# Mutations in a minibinder against a bacterial acetyltransferase

The binder covers a surface of a bacterial acetyltransferase where nonpolar helical residues lie alongside polar and charged loops. It is a 93-residue minibinder that meets this surface mainly through helix 1, with further contacts from the following loop and helices 2 and 3. All structures and outcomes here are computed predictions, and no binding has been measured.

Target sequence: MQVFIKEFNELSLDELYDILSLRNEVFIVEQNCAYEDCDGKDKFCYHVYYKEGKEIIAYARILKKGLSYEEVSIGRVIIKKPYRRKRLAFELMKNAIEFIQVSLKEDSIRLSSQVYAKGLYESLGFKEVSDEYLEDNIPHIEMIYNTKI

Starting binder: GAEPLSREELEDMAFQLQLRVEQIRESPGARSSEPFFDAETVEAMAKALRGNLTEKERKEYAELFAYAVDLFEEKGMKKNAEQVRELLKAVRQ

A model of the two together, with the target as the first chain:
Amino acid sequence: MQVFIKEFNELSLDELYDILSLRNEVFIVEQNCAYEDCDGKDKFCYHVYYKEGKEIIAYARILKKGLSYEEVSIGRVIIKKPYRRKRLAFELMKNAIEFIQVSLKEDSIRLSSQVYAKGLYESLGFKEVSDEYLEDNIPHIEMIYNTKI
Amino acid sequence: GAEPLSREELEDMAFQLQLRVEQIRESPGARSSEPFFDAETVEAMAKALRGNLTEKERKEYAELFAYAVDLFEEKGMKKNAEQVRELLKAVRQ
């Protein structure tokens, strides 16, 4: 299994197609719903993906500063169904965080978490930094990973 | 029978379930779909949830699974709701 991290303009046409195909499979076909997955942000992202042979089996995107938050963020995290028992989700997140810290040299990463799920993000090193707020009547909290020692 | 998951495997799969729940919330037209995990995986998770968890871990998993059940039932995703209900039962034993 190999990990790849590329900016949008570094992706080949085949790589872009395979990434969007995986997102379509997971976010639209598996959910049997209309979802506008291509939201205009992909051109301003780093694309993190795992390959098993020629197949993309896991994916996330790194959103550059100013796109969703002042800080860098991570989203669109996918593990393809046959690979969901292989501990790839935390590994994928850790690889994205390391790239942000080491290659991009960014100071922090921000995301929003449901409050009941914050422990999962805390195990990755995120810490809560906001008051709770409601989104769709579910309590949420913003969390930051600080990349500096 | 299925082998119990390690603590780390269980946490990773719970994280994946949470990601799925978040995605479904952003997809208001989401309807019935295939189960997120296969039955062998759900059995392995249930075994791990009955094992030695801290009280904090039990509360956190129970909250995560309870919300997921409610969401899947609201969306008519009966197979997913049934799977997560078994996980919820296991963590509450």
């Amino acid at each position: 299994m190999q990990v790849f991290i590329k900016e949008f303009n570094e992706l080949s046409l085949d790589e872009l197609y395979d990434i969007l195909s995986l997102r379509n499979e997971v976010f639209i076909v598996e959910q049997n719903c209309a979802y506008e997955d291509c939201d205009g942000k992909d051109k301003f992202c780093y694309h993190v993906y795992y390959k098993e042979g020629k197949e993309i089996i896991a994916y996330a995107r790194i959103l550059k500063k100013g796109l969703s938050y002042e800080e860098v963020s991570i989203g669109r995290v996918i593990i393809k169904k046959p690979y969901r028992r292989k501990r790839l989700a935390f590994e994928l997140m850790k690889n994205a965080i390391e790239f942000i810290q080491v290659s991009l040299k960014e100071d922090s990463i921000r995301l929003s978490s449901q409050v009941y799920a914050k422990g999962l993000y805390e195990s990755l090193g995120f810490k809560e930094v906001s008051d709770e707020y409601l989104e769709d009547n579910i309590p949420h909290i913003e969390m930051i990973y600080n990349t500096k020692i | 029978g299925a082998e119990p998951l390690s603590r780390e495997e269980l946490e990773d799969m719970a994280f994946q379930l949470q990601l799925r729940v978040e995605q479904i919330r952003e997809s208001p037209g989401a309807r019935s779909s295939e189960p997120f995990f296969d039955a062998e995986t759900v059995e392995a998770m249930a075994k791990a949830l009955r094992g030695n968890l801290t009280e904090k871990e039990r509360k956190e998993y129970a909250e995560l699974f309870a919300y997921a059940v409610d969401l899947f039932e609201e969306k008519g995703m009966k197979k997913n709701a049934e799977q997560v209900r078994e996980l919820l039962k296991a963590v509450r034993q």

Each step mutates the incumbent, the best binder so far, and its mutations carry forward only if they improve on it.

1. L5->I alters a loop residue that rests against target R85. With this mutation, the predicted association seems to deteriorate. Isoleucine only grazes R85, and binder E40 loses its salt bridge to that arginine. Branching closer to the backbone may leave the side chain poorly placed to support it.

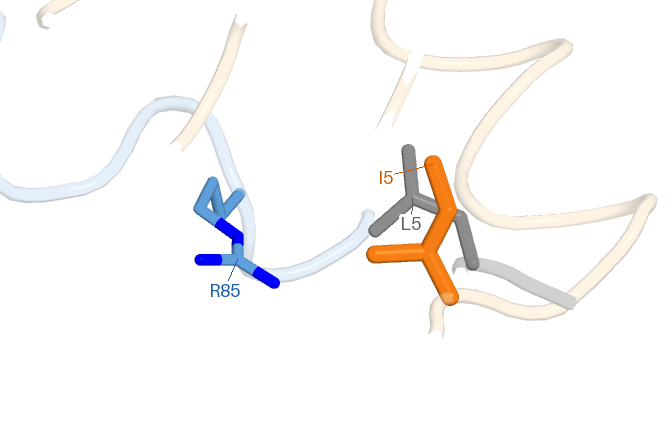
L5->I beside target R85, with the old side chain gray, the new one orange and target residues blue. The close-ups each come from a single predicted structure, whose polar contacts are dashed; only those that persist from model to model count as bonds in the text.

2. I24->D replaces a helix 1 residue lying against target Q31. As long as it is included, the binder is expected to underperform the incumbent. Aspartate hydrogen-bonds to Q31, but binder Q23 loses contact with target Y35. The new bond probably does not repay the lost nonpolar packing.

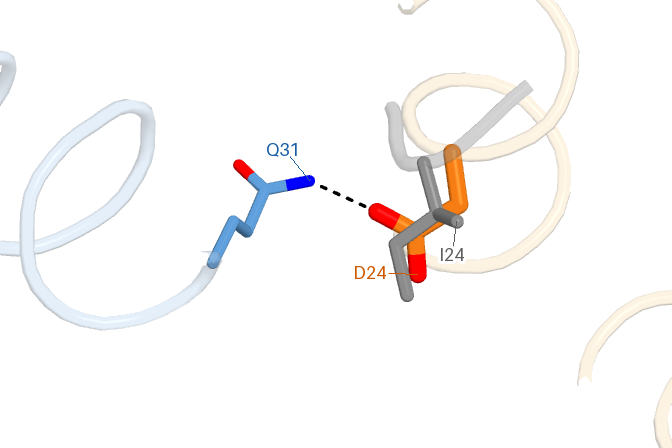
I24->D beside target Q31.

3. E9->R + E22->N changes helix 1 glutamates that touch target R87 and Q114, respectively. With both in place, the modelled binder plausibly binds far worse. It has no reliable placement on the target. Repulsion between the new arginine and target R87 is possible, but neither mutation is tested alone.

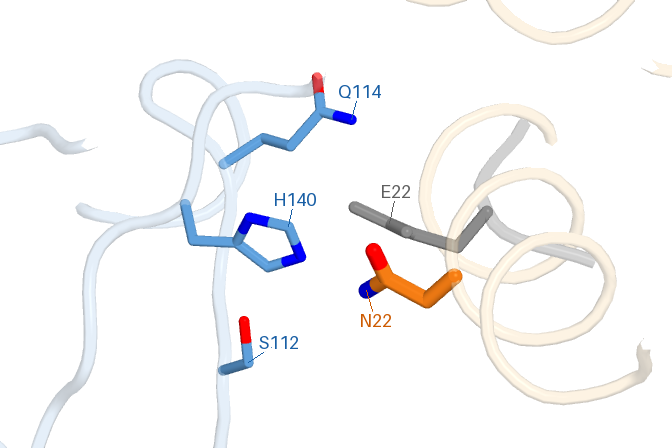
E22->N with target S112, Q114 and H140.

4. F15->W + Y67->G alters aromatic residues on helices 1 and 3. Binder F15 sits among target A89, F90, M93, L120, Y121 and L124, while binder Y67 meets target Y116 and I138. With this pair, the predicted association seems to deteriorate sharply. No dependable complex emerges. Tryptophan may crowd the pocket, while glycine removes a ring and may loosen helix 3; either could be responsible.

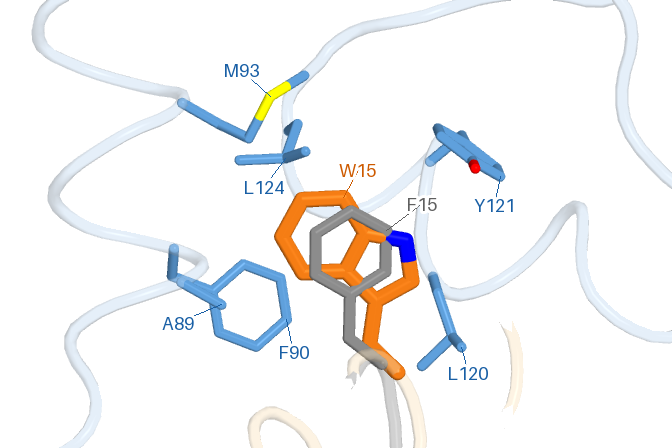
F15->W among target A89, F90, M93, L120, Y121 and L124.

5. F15->R changes only the phenylalanine in that nonpolar pocket. While it carries this mutation, the binder is expected to fall far behind the incumbent. Its position on the target is again uncertain, likely because the pocket offers nothing to offset a buried charge.

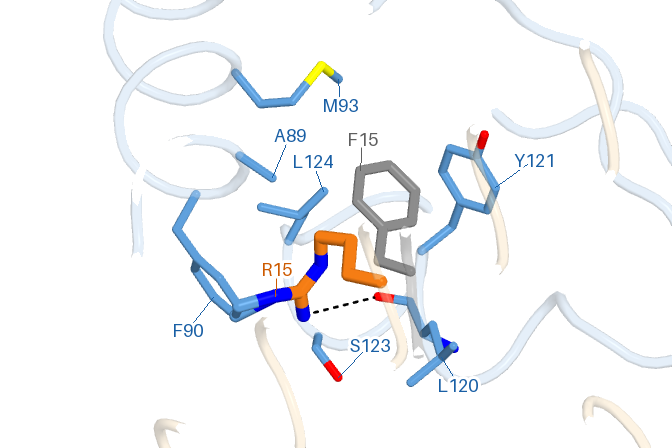
F15->R with surrounding target residues, including F90, M93, L120 and L124.

6. R31->W alters a binder loop residue whose backbone hydrogen-bonds to that of target Q31. With tryptophan in place, the modelled binder plausibly binds worse. The new residue merely brushes target Q31 and N32, and the backbone bond is gone. A bulky ring may keep the loop from settling closely.

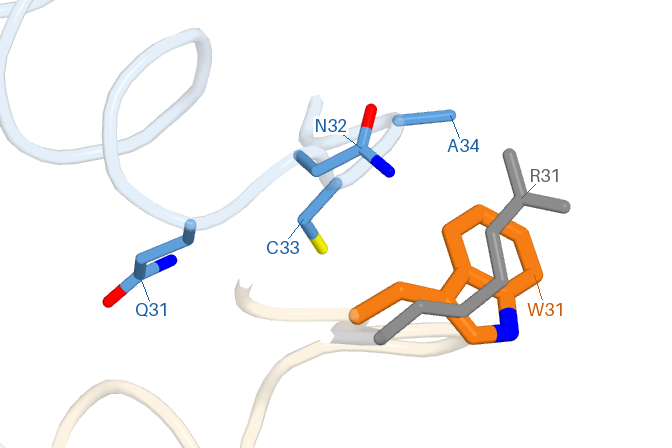
R31->W near target Q31, N32, C33 and A34.

7. R31->S replaces the same arginine, with its backbone bond to target Q31. With serine, the predicted association seems to improve, and this design becomes the incumbent. The serine backbone bonds to target N32, binder P28 reaches target A34, and binder E34 forms a backbone bond with target E30. Taken with step 6, this suggests that a small side chain helps the loop lie against the target.

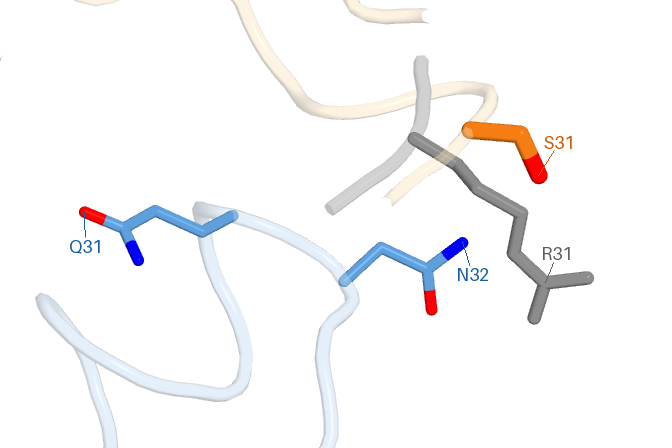
R31->S near target Q31 and N32.

8. E11->Q removes the charge from a helix 1 residue touching target F90. As long as it is present, the binder is expected to underperform the incumbent. Glutamine keeps that contact, so local packing does not explain the result. Elsewhere, the loop contacts just gained by binder P28 and E34 disappear.

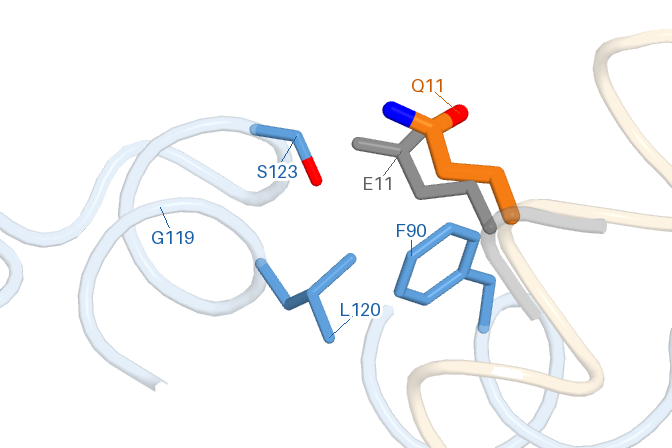
E11->Q with target F90, G119, L120 and S123.

9. Q18->F + R20->W makes two helix 1 positions aromatic. Binder Q18 touches target A117, while binder R20 forms a salt bridge with target E30, bonds to target Q31 and lies near the like charge of target R84. With both mutations in place, the modelled binder plausibly binds better, and it becomes the incumbent. Phenylalanine nestles among target Q114, Y116, A117 and Y121, whereas tryptophan finds no consistent partner. Filling this partly aromatic patch is a likely benefit, although the two effects are not separated.

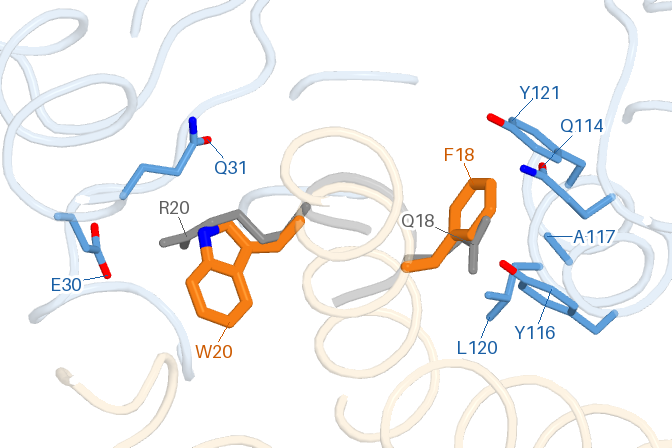
Q18->F + R20->W with target E30, Q31, Q114, Y116, A117, L120 and Y121.

10. Q16->L replaces a helix 1 residue that contacts target I79, R84 and A89 and hydrogen-bonds to the R84 backbone. With leucine, the predicted association seems to deteriorate greatly. Contact with target I79 and R84 survives, but the bond and the A89 contact do not. The site appears to need a polar group that can satisfy the target backbone.

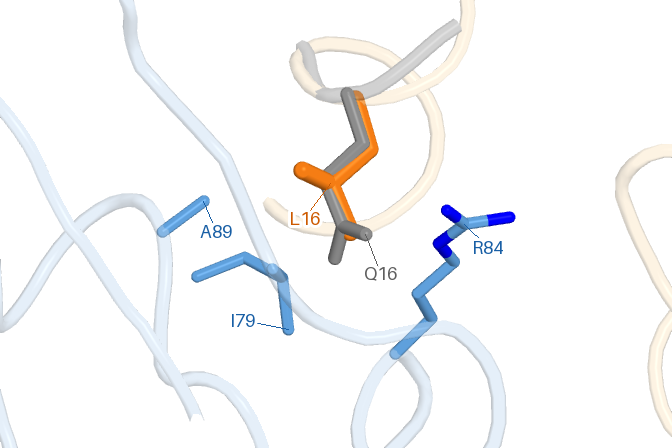
Q16->L among target I79, R84 and A89.

11. E34->K reverses the charge of a loop residue that has no persistent target contact in the incumbent. With it included, the binder is expected to track the incumbent closely, and the mutation is not kept. Lysine only skims target E30, while neighboring binder residues trade contacts. Charge seems to matter little here.

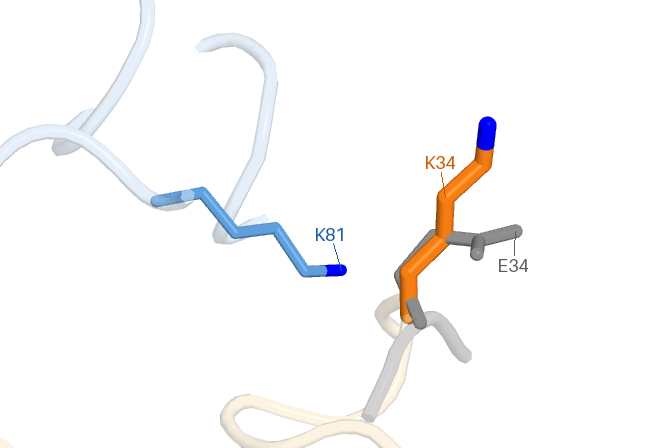
E34->K with target K81.

12. F36->L + E63->Q alters the loop and helix 3. Binder F36 leans on target R84 and bonds to it through its own backbone, while binder E63 lightly touches target Y116. With both in place, the modelled binder plausibly binds about the same, so the incumbent stays. Leucine preserves the interactions with target R84, and glutamine sits more fully against target Y116. A ring at binder position 36 appears dispensable.

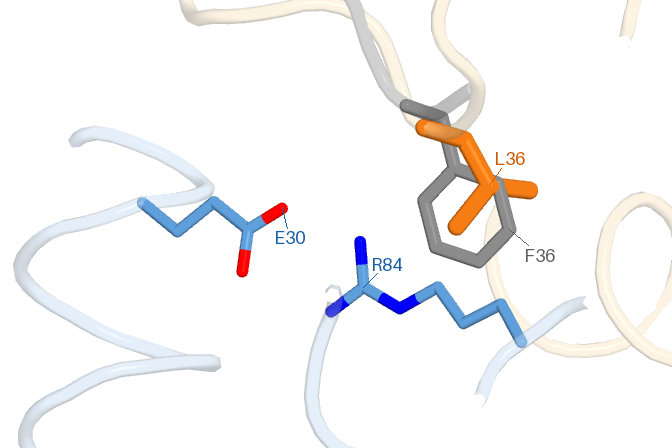
F36->L near target E30 and R84.

13. F18->V shrinks the residue lying among target Q114, Y116, A117 and Y121. With valine, the predicted association seems to deteriorate. Of those partners only A117 remains, and binder F15 loses contact with target L120. Valine is probably too short to span the patch, which supports a role for the ring introduced in step 9.

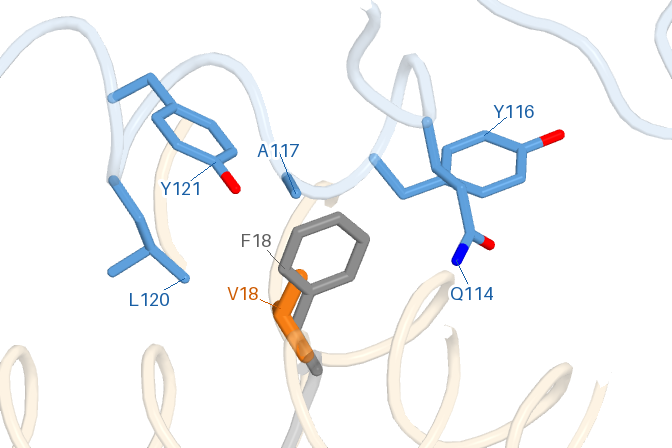
F18->V among target Q114, Y116, A117, L120 and Y121.

14. Q23->R + F36->I changes a helix 1 residue touching target F27 and Q31, and the loop residue resting on target R84. As long as both are included, the binder is expected to outbind the incumbent, which it replaces. Arginine lies against target F27 and Y35 and forms a salt bridge with target D37, despite the nearby positive charge of target R76. Isoleucine keeps only the backbone bond to target R84. The salt bridge may explain the gain, but no variant isolates it.

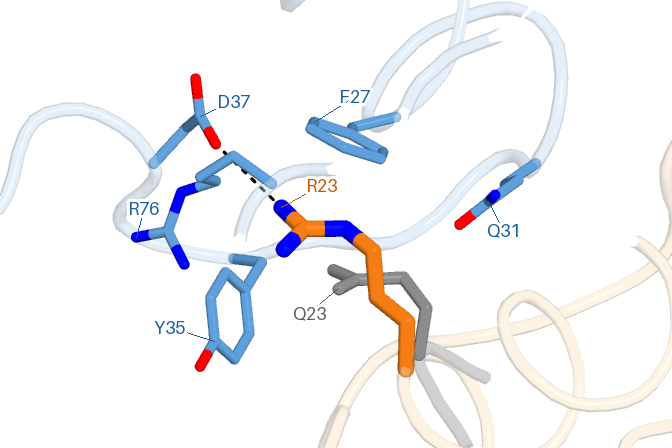
Q23->R with target F27, Q31, Y35, D37 and R76.

15. W20->F + I24->Y alters helix 1, where the tryptophan now rests on target E30 and Q31 and the isoleucine grazes target Q31 and C33. With this pair in place, the modelled binder plausibly binds worse. Phenylalanine keeps the tryptophan's partners and adds target R84, and tyrosine meets target Q31. The binder loop, however, rearranges its hydrogen bonds and loses the contact of its S27 with target C33. That shift may outweigh the added packing, though the contacts give no clear cause.

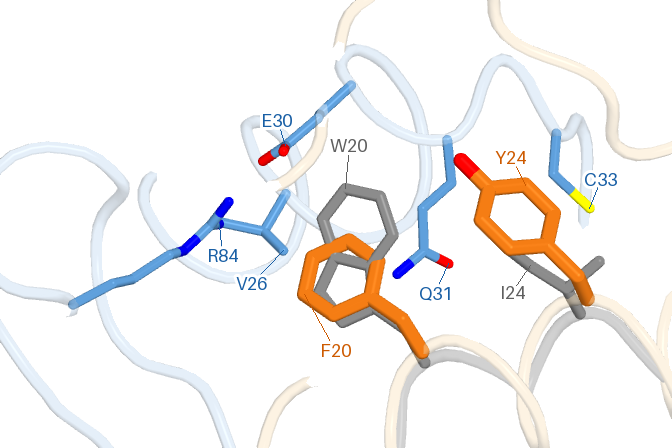
W20->F + I24->Y with target V26, E30, Q31, C33 and R84.

16. F18->M + E60->Y replaces the ring contacting target Q114, Y116, A117 and Y121, and a helix 3 glutamate bonded to the backbone of target G119. With these mutations, the predicted association seems to deteriorate severely. Methionine touches target A117, L120 and Y121 but gives up Q114 and Y116. Tyrosine lies against target G119 and L120 without the hydrogen bond. Loss of the ring at position 18, the bond or both may be responsible.

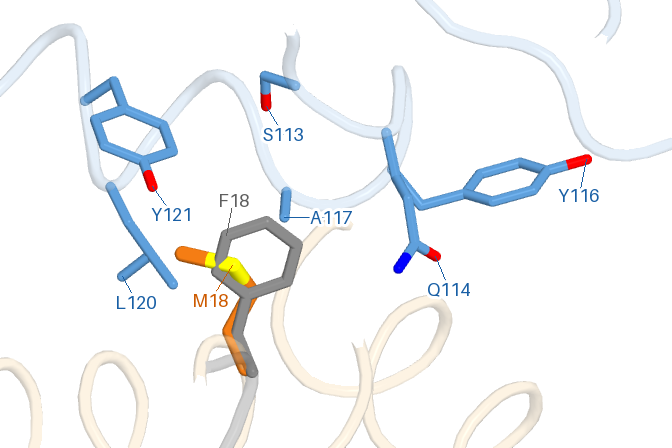
F18->M among target S113, Q114, Y116, A117, L120 and Y121.

The best design overall comes from step 14. It carries Q18->F + R20->W + Q23->R + R31->S + F36->I and is predicted to bind far better than the start, with a confidently modelled interface.

Final binder: GAEPLSREELEDMAFQLFLWVERIRESPGASSSEPIFDAETVEAMAKALRGNLTEKERKEYAELFAYAVDLFEEKGMKKNAEQVRELLKAVRQ

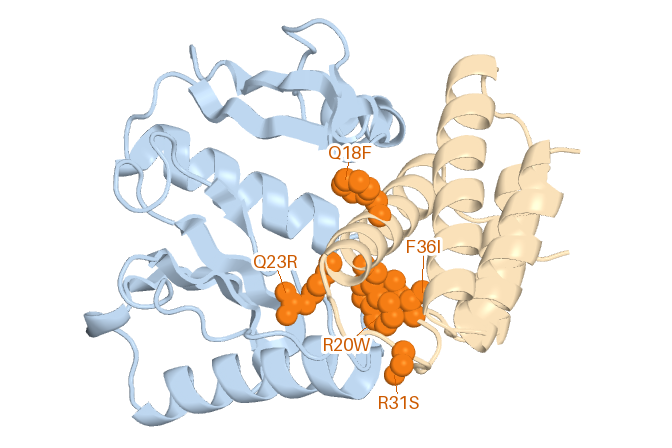
The whole final complex, with the target pale blue, the binder pale orange and side chains that differ from the start as orange spheres.

The predictions favor an interface carried by binder helix 1. Phenylalanine suits position 15, in the nonpolar pocket around target F90, M93 and L124, and also position 18, against target Y116 and Y121. Glutamine at binder position 16 supplies a hydrogen bond to the backbone of target R84. Arginine at position 23, tested only in a pair, reaches target D37. In the binder loop, a small serine at position 31 is favored, alongside backbone bonds to target E30 and N32, while positions 34 and 36 tolerate the substitutions tried. Helix 3 adds contacts with target Y116 and G119.

The predictions disfavor a charge at binder position 15, a nonpolar replacement at 16, a short side chain at 18 and a bulky ring at 31. They also prefer binder L5, E11 and I24 to the alternatives tried. Paired mutations suggest, less directly, keeping binder E9, E22, E60 and Y67.